User: The target is a DUF5666 domain-containing protein from Roseovarius, possibly just one domain of it: MFRGTILYFSDDGGVAHIWCAKAGNPLFRARASDFPDLWPDLRVGMVVTVVGSTGTDEAQTVVTLEIAPQDEG

The starting binder is a nanobody of 116 residues: QVQLQESGGGLVQAGGSLRLSCVASGRFSGIDLSVWFRQAPGKERKFVAAIEGGGTLYAESVKGRFTISRDNAKNTVHLQMNSLKPEDTAVYYCHSRDGGSGRSYWGKGTQVTVSS

Backbone model:
Amino acid sequence: MFRGTILYFSDDGGVAHIWCAKAGNPLFRARASDFPDLWPDLRVGMVVTVVGSTGTDEAQTVVTLEIAPQDEG
Amino acid sequence: QVQLQESGGGLVQAGGSLRLSCVASGRFSGIDLSVWFRQAPGKERKFVAAIEGGGTLYAESVKGRFTISRDNAKNTVHLQMNSLKPEDTAVYYCHSRDGGSGRSYWGKGTQVTVSS
């Protein structure tokens, strides 16, 4: 499980690119088709919690995506 | 909590250079990610460059022309913009995340105008 930040969307808006720096600055990809109910709420700069696929591929596809709750100060 | 202040914007001719700065102040555990976004009139806010833990990432449209860097001693992030083009005209926003709280913050923006 990683905390990431949405940096940008693909040109057609169907993929969000999420930066999670913990394992060498991996860039995760979330697909709109996987999260249709959440997708309208996503914006660049938003902090999210992600779980990537467990495979050995270098590209990290997001399988779980939640808008991160705020920590208490 | 955290205040972000951008500076360094202005009017410049095409081919020129500008250096933007973003200074973080206030209460924070440690800024772990900083991002520059830009927004042209009538357009969506778009990613420009990011820096986290020494790693950098650039939008394709600025790669080779812009350089993001961080001065941790001053809690300052810079964006060096070279070979500026009219399409770089936008309000540039600094966006930073506090690694401890997980909260993120936006600056108020600085205008960059590139004339032909």

Where do they meet?

Expert: All structures and binding effects described here are computed predictions, not measurements. Numbering runs sequentially along each chain, not by an antibody scheme.

The site lies largely on the target's strands. Binder Leu33 in CDR1 and Ala50, Glu52 and Leu57 in CDR2 surround target Trp19, while binder Val35 and Phe47 rest on target Leu7. The binder's framework residues Phe37 and Trp106 meet target Val44 and Gly45, respectively. From CDR3, His95 hydrogen-bonds to the backbone of target Gly45, and Arg97 to target Thr5.

Each variant mutates the parent, meaning the best binder so far.

User: How would Ile51→Phe change the interaction with the target?

Expert: It is predicted to weaken it. Ile51 in CDR2 only grazes target Trp19, and the variant has no reliable bound structure, so contacts don't explain the loss.

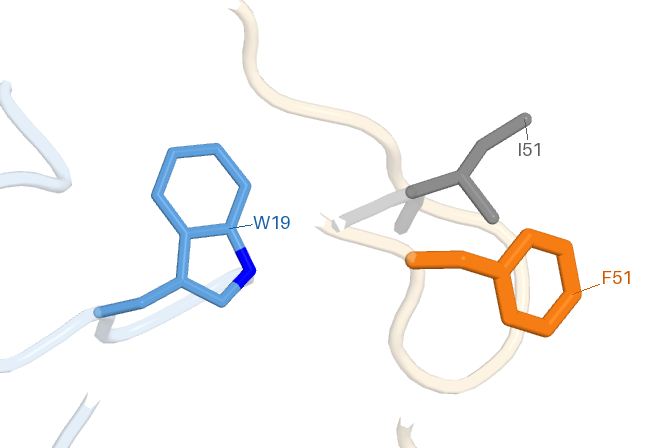
Ile51→Phe beside target Trp19, with the old side chain in gray, the new one in orange and the target in blue. Throughout, dashed lines are the polar contacts of just the one model drawn; some don't hold up in repeat predictions, and the text doesn't count them.

User: Does Gly55→Asp/His95→Asp undermine what the parent already does well?

Expert: Yes, predicted binding is weaker. Gly55 in CDR2 brushes target Trp19, while His95 lies against target Gly45 and bonds to its backbone. The variant cannot be placed with confidence. Burying new negative charges may be costly, but neither mutation is tested alone.

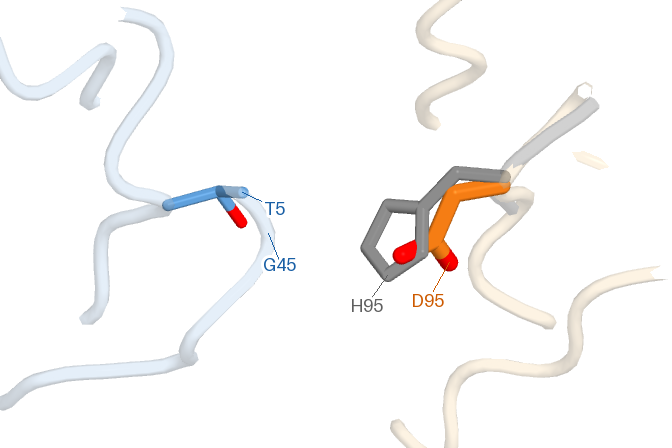
His95→Asp near target Thr5 and Gly45, with the variant laid onto the parent's pose.

User: In the computational model, does Glu52→Leu/Leu57→Tyr tighten or loosen the complex?

Expert: It loosens the modelled complex. Both binder residues touch target Trp19, with Glu52 also reaching target Ala21 and Leu57 reaching target Leu27. No dependable arrangement emerges for the variant, so disturbed packing around the tryptophan is only a guess.

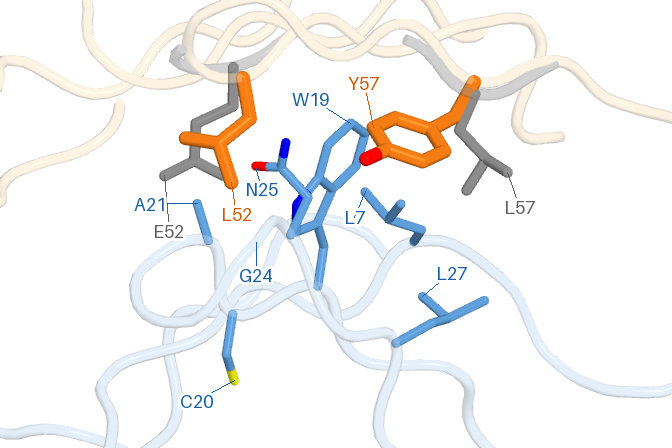
Glu52→Leu/Leu57→Tyr overlaid on the parent's pose, near target Trp19, Ala21 and Leu27.

User: What consequence does Leu33→Thr/Ile51→Tyr have for binding?

Expert: Essentially none is predicted, and the parent stays. Leu33 packs against target Thr5 and Trp19, whereas the smaller threonine only skims Thr5. Tyr51 is as marginal to target Trp19 as the isoleucine. The contacts don't show why the lost packing costs so little.

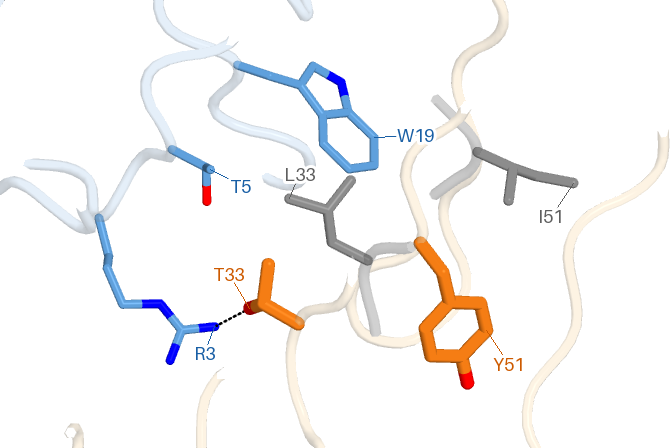
Leu33→Thr/Ile51→Tyr with target Arg3, Thr5 and Trp19.

User: How would Ala50→Trp change the interaction?

Expert: It would be expected to weaken it. Alanine's methyl group sits against target Leu7 and Trp19, and the variant finds no convincing fit. A bulky indole probably needs more room than that space offers.

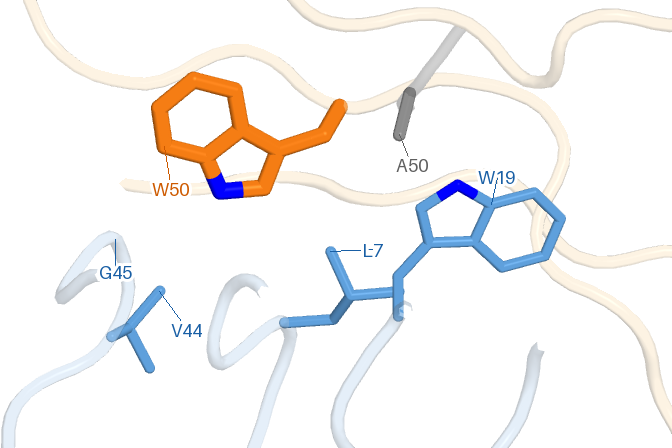
Ala50→Trp with target Leu7, Trp19, Val44 and Gly45.

User: Does Gly55→Phe/Leu57→Ile undermine the parent's hold on the target?

Expert: No, it is predicted to build on it, and this variant becomes the parent. Where glycine hardly reaches target Trp19, Phe55 packs against it. Ile57 keeps leucine's contacts with target Trp19 and Leu27, and binder Arg45 gains one with target Val44. The added aromatic surface is a plausible cause, though the two mutations cannot be separated.

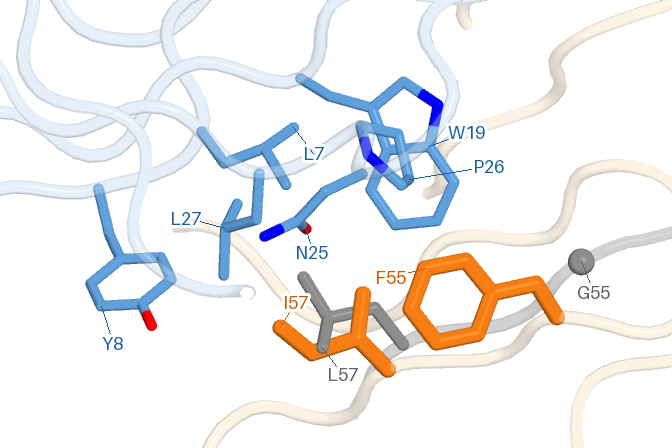
Gly55→Phe/Leu57→Ile with target Trp19, Asn25, Pro26 and Leu27.

User: Does Val35→Tyr tighten or loosen the modelled complex?

Expert: It loosens it greatly in the model. Val35 in CDR1 makes a compact hydrophobic contact with target Leu7. With tyrosine there is no trustworthy pose, which suggests that the long ring crowds this spot.

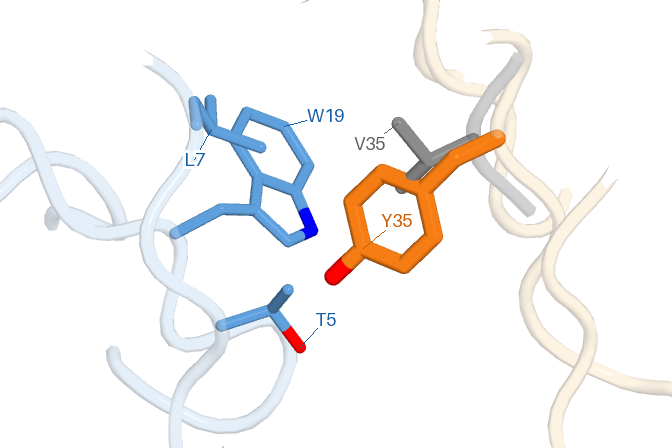
Val35→Tyr with target Thr5, Leu7 and Trp19.

User: What does Phe55→Pro/Ser104→Trp do to binding?

Expert: Predicted binding becomes much weaker. The pair removes the ring lying on target Trp19 and adds bulk in CDR3, where Ser104 lightly touches target Thr5, Val47 and Asp71. Either change could be responsible, and the variant's placement is too uncertain to tell.

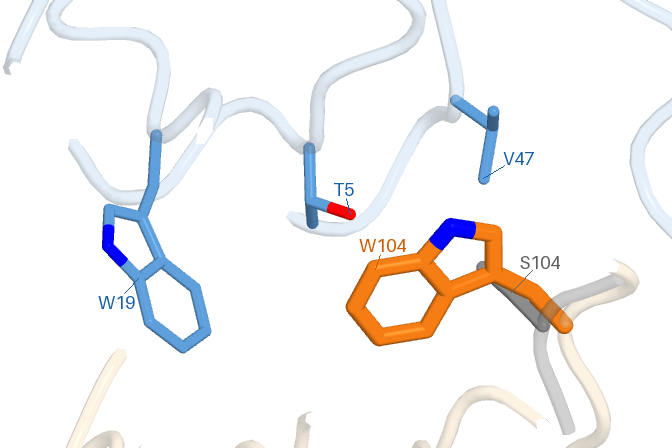
Ser104→Trp with target Thr5, Trp19 and Val47.

User: How would Ala50→Ile/Glu52→Asp change the interaction?

Expert: It is predicted to weaken it sharply. Both parent residues lie against target Trp19, and Glu52 also hydrogen-bonds to it and touches target Ala21. Isoleucine may be too bulky, or aspartate too short to keep the bond, but there is no reliable structure to check.

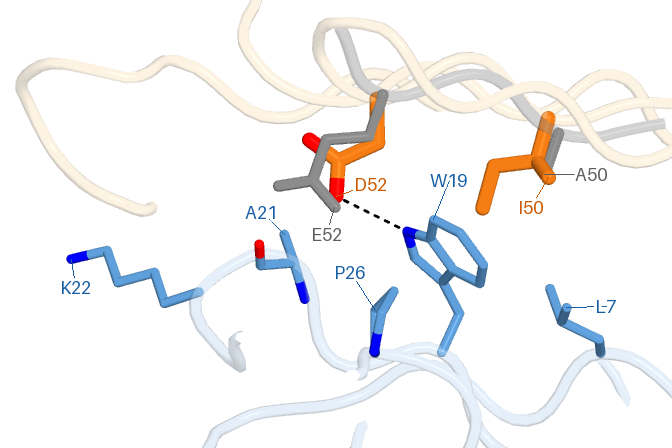
Ala50→Ile/Glu52→Asp with target Leu7, Trp19 and Ala21.

User: Does Glu52→Leu alone undermine what the parent does well?

Expert: Yes, severely, according to the prediction, which yields no settled pose. Leucine cannot replace glutamate's hydrogen bond to target Trp19. This position may need a polar group or a longer reach, and hydrophobicity alone appears insufficient.

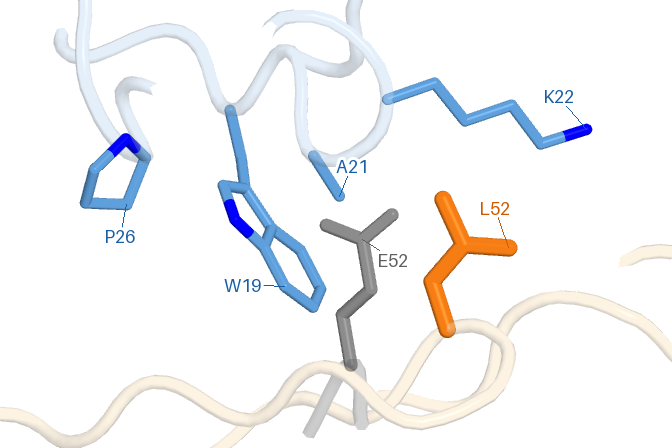
Glu52→Leu with target Trp19, Ala21, Lys22 and Pro26.

User: In the model, does Arg97→Glu/Tyr105→Ile tighten or loosen the complex?

Expert: It loosens the computed complex. In this parent's CDR3, Arg97 rests on target Ala21 and Tyr105 on target Asp71. Glu97 merely brushes target Thr5 and Val47, Ile105 makes no lasting contact, and binder Arg45 leaves target Val44. A new salt bridge from binder Asp32 to target Lys22 apparently fails to compensate.

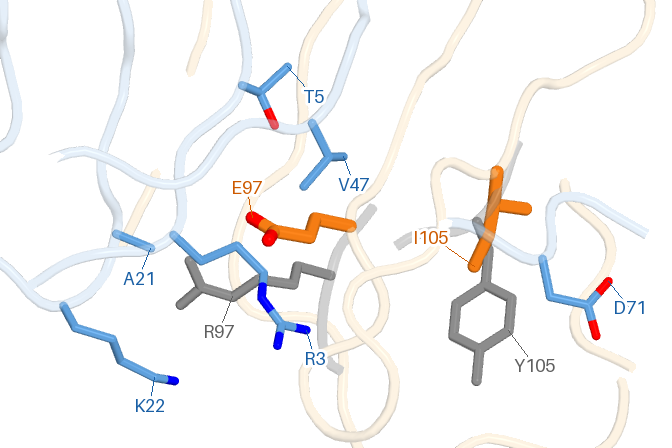
Arg97→Glu/Tyr105→Ile with target Thr5, Ala21, Val47 and Asp71.

User: What consequence does Leu33→Tyr have for binding?

Expert: Predicted binding becomes stronger, and the mutation is carried forward. In the parent, Leu33 packs against target Trp19. Tyrosine keeps that contact, extends to target Thr5 and Ala21, and hydrogen-bonds to both the backbone and side chain of Thr5. A ring tipped with a hydroxyl seems well suited to this partly polar patch. Elsewhere, binder Phe55 gains target Gly24, while binder Arg103 loses a salt bridge to target Asp71.

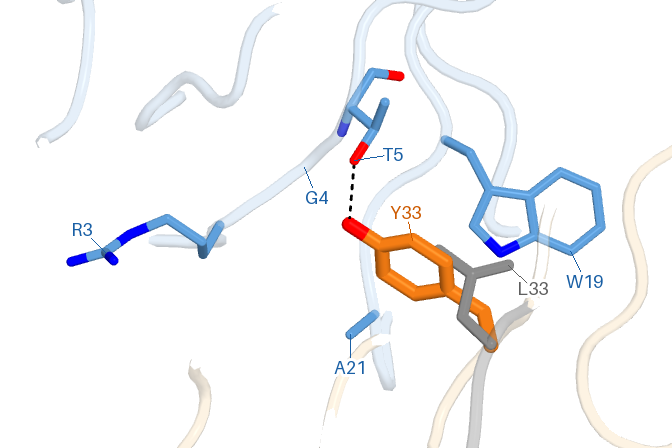
Leu33→Tyr with target Gly4, Thr5, Trp19 and Ala21.

User: How would Asp32→Pro change the interaction?

Expert: It would weaken it, by the prediction. Asp32 in CDR1 now forms a salt bridge with target Lys22, and proline offers no stable contact in its place. Binder Phe55 also loses target Trp19 and Pro26, and binder Arg97 loses target Ala21, so proline may alter how the loops sit as well.

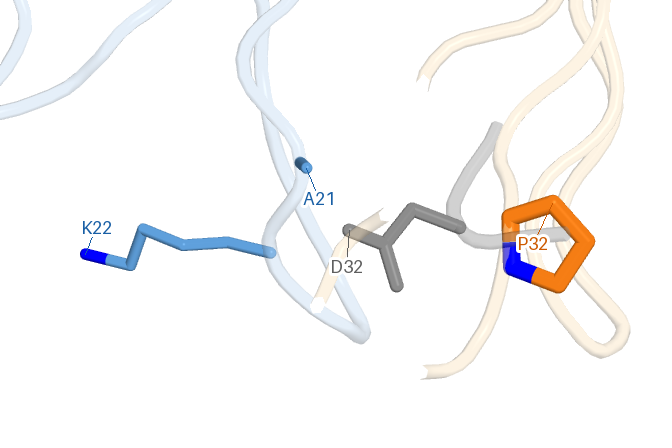
Asp32→Pro with target Ala21 and Lys22.

User: Does Val35→Pro/Thr56→Val undermine the parent's interface?

Expert: Yes, binding is expected to weaken. Pro35 still meets target Leu7, and Val56 gives up only a glancing touch on target Trp19. However, binder Tyr33 loses its bond to the backbone of target Thr5. Proline might distort the nearby binder backbone, though its effect isn't isolated.

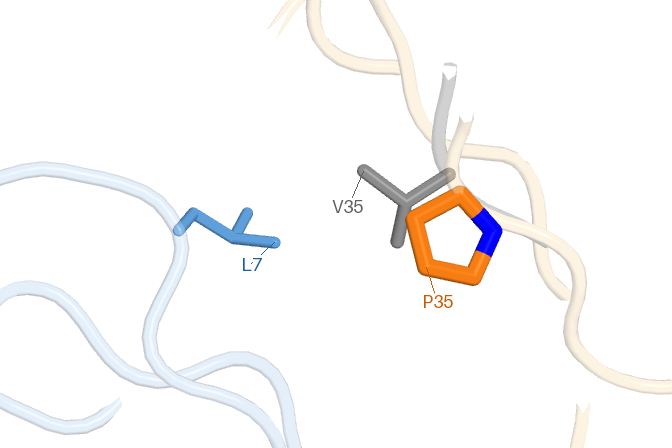
Val35→Pro with target Leu7.

User: Does Ala50→Phe/Tyr105→Gln tighten or loosen the modelled complex?

Expert: The modelled complex becomes far looser, with no well-defined pose. In this parent, Ala50 touches target Trp19, while Tyr105 has no persistent target contact. Crowding at position 50 would agree with the tryptophan and isoleucine variants, but Gln105 may contribute.

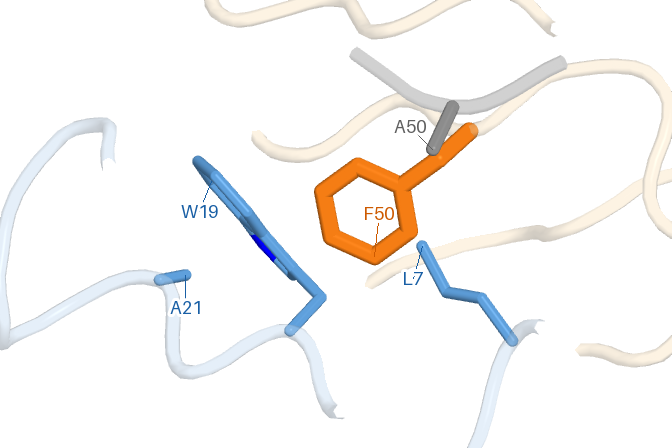
Ala50→Phe with target Leu7, Trp19 and Ala21.

User: What does Ile57→Lys do to binding?

Expert: Binding is predicted to strengthen, making this the new parent. Ile57 lies on target Trp19 and Leu27. Lysine keeps Trp19 and trades Leu27 for packing and a hydrogen bond with target Tyr8. Its carbon chain probably supplies the hydrophobic contact while its amine reaches the tyrosine hydroxyl.

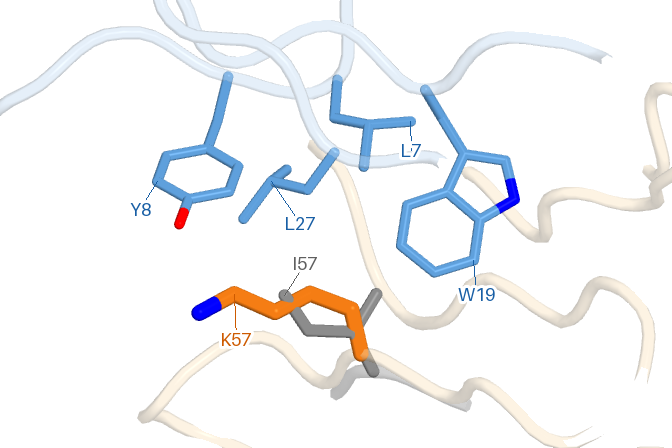
Ile57→Lys with target Leu7, Tyr8, Trp19 and Leu27.

User: How would Glu52→Tyr/Phe55→Tyr change the interaction?

Expert: It is predicted to strengthen it, and both mutations are kept. In the parent, Glu52 touches target Trp19 and Pro26 and bonds to the backbone of target Lys22. Tyr52 gives up that bond but packs across all of these and target Ala21. Tyr55 retains phenylalanine's contacts with target Trp19, Gly24, Asn25 and Pro26.

Nearby, binder Tyr33 gains target Gly4, binder Ala50 gains target Leu7, and the backbone of binder Ile51 bonds to target Trp19. Binder Asp32 leaves target Ala21, and the backbone of binder Ser104 loses a bond to target Asp71. Broader coverage of the tryptophan and adjoining loop may explain the gain, which belongs to the pair.

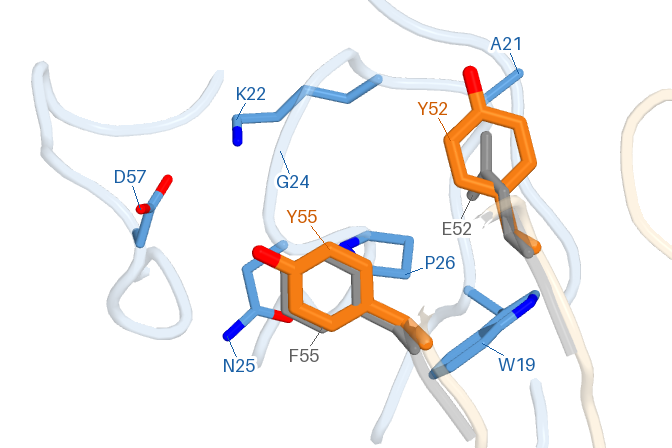
Glu52→Tyr/Phe55→Tyr with target Trp19, Ala21, Lys22, Gly24, Asn25 and Pro26.

User: Does Ser34→Tyr undermine what the parent does well?

Expert: No, its predicted binding keeps pace, though the mutation is not adopted. Ser34 in CDR1 scarcely meets target Trp19, and tyrosine makes no consistent contact. Changes elsewhere may cancel out: binder Asp32 regains target Ala21 and binder Tyr52 bonds to the backbone of target Lys22, while binder Tyr33 loses target Gly4 and binder Ile51 loses its backbone bond.

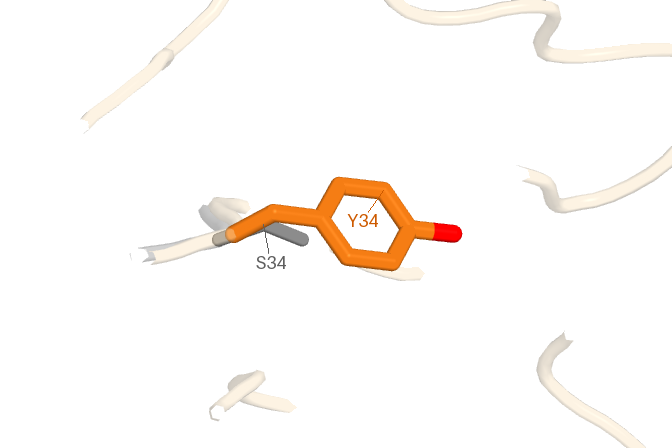
Ser34→Tyr, with no target residue near enough to be drawn.

User: In the model, does Tyr52→Glu/Tyr55→Gly tighten or loosen the complex?

Expert: It loosens the modelled complex, so the tyrosines stay. Restoring the starting residues leaves Glu52 on target Trp19 and Pro26 without the packing on Ala21 and Lys22, and Gly55 only grazes the tryptophan. Binder Arg45 also loses target Val44. This supports the value of the rings together, without separating their roles.

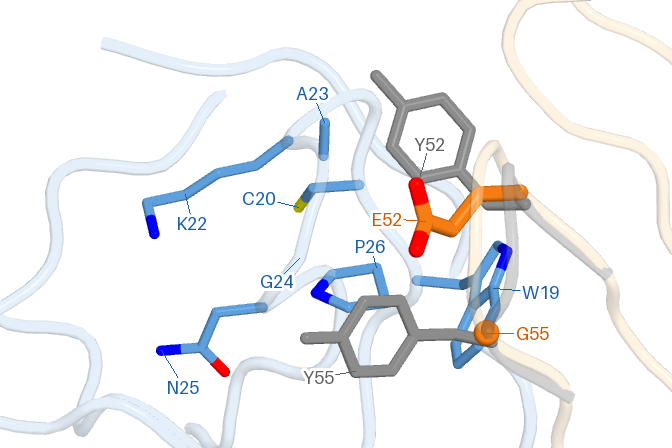
Tyr52→Glu/Tyr55→Gly with target Trp19, Lys22, Gly24, Asn25 and Pro26.

User: Which design is best overall?

Expert: The one carrying Leu33→Tyr/Glu52→Tyr/Gly55→Tyr/Leu57→Lys is predicted to bind far better than the start, with a confidently modelled interface. Its sequence is: QVQLQESGGGLVQAGGSLRLSCVASGRFSGIDYSVWFRQAPGKERKFVAAIYGGYTKYAESVKGRFTISRDNAKNTVHLQMNSLKPEDTAVYYCHSRDGGSGRSYWGKGTQVTVSS

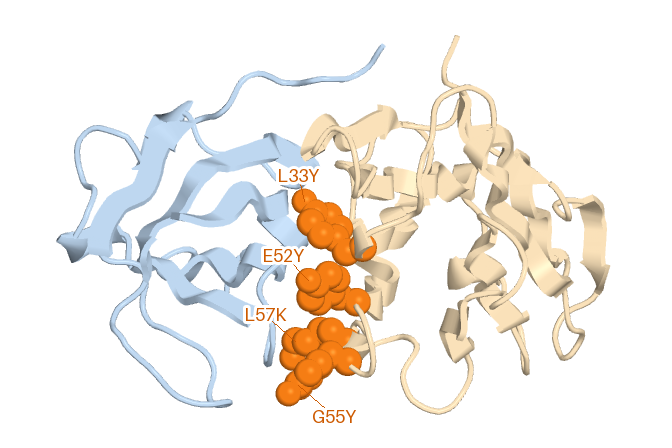
The whole final complex, with the target in pale blue, the binder in pale orange and the side chains that differ from the start as orange spheres.

User: What does this target want from a binder?

Expert: The predictions favor surrounding target Trp19 with side chains that combine packing surface and a polar tip. Binder Tyr33 bonds to target Thr5 and binder Lys57 to target Tyr8, and each is supported by a single mutation. Tyrosines at binder positions 52 and 55 are favored as a pair, covering the tryptophan and the target loop from Ala21 to Pro26.

Near target Leu7, the predictions favor keeping binder Val35 and Ala50 small and nonpolar. They also favor aspartate over proline at binder position 32, near target Lys22. The binder's framework residues Phe37, Arg45, Phe47 and Trp106 and its CDR3 residues His95, Arg97, Arg103 and Tyr105 fill out the interface, though none is tested alone.

The changes to avoid in the binder are bulk at 35 or 50, phenylalanine at 51, leucine at 52 and proline at 32. Proline at 35 or 55 and acidic residues at 95 or 97 also look unfavorable, but that evidence comes only from paired mutations.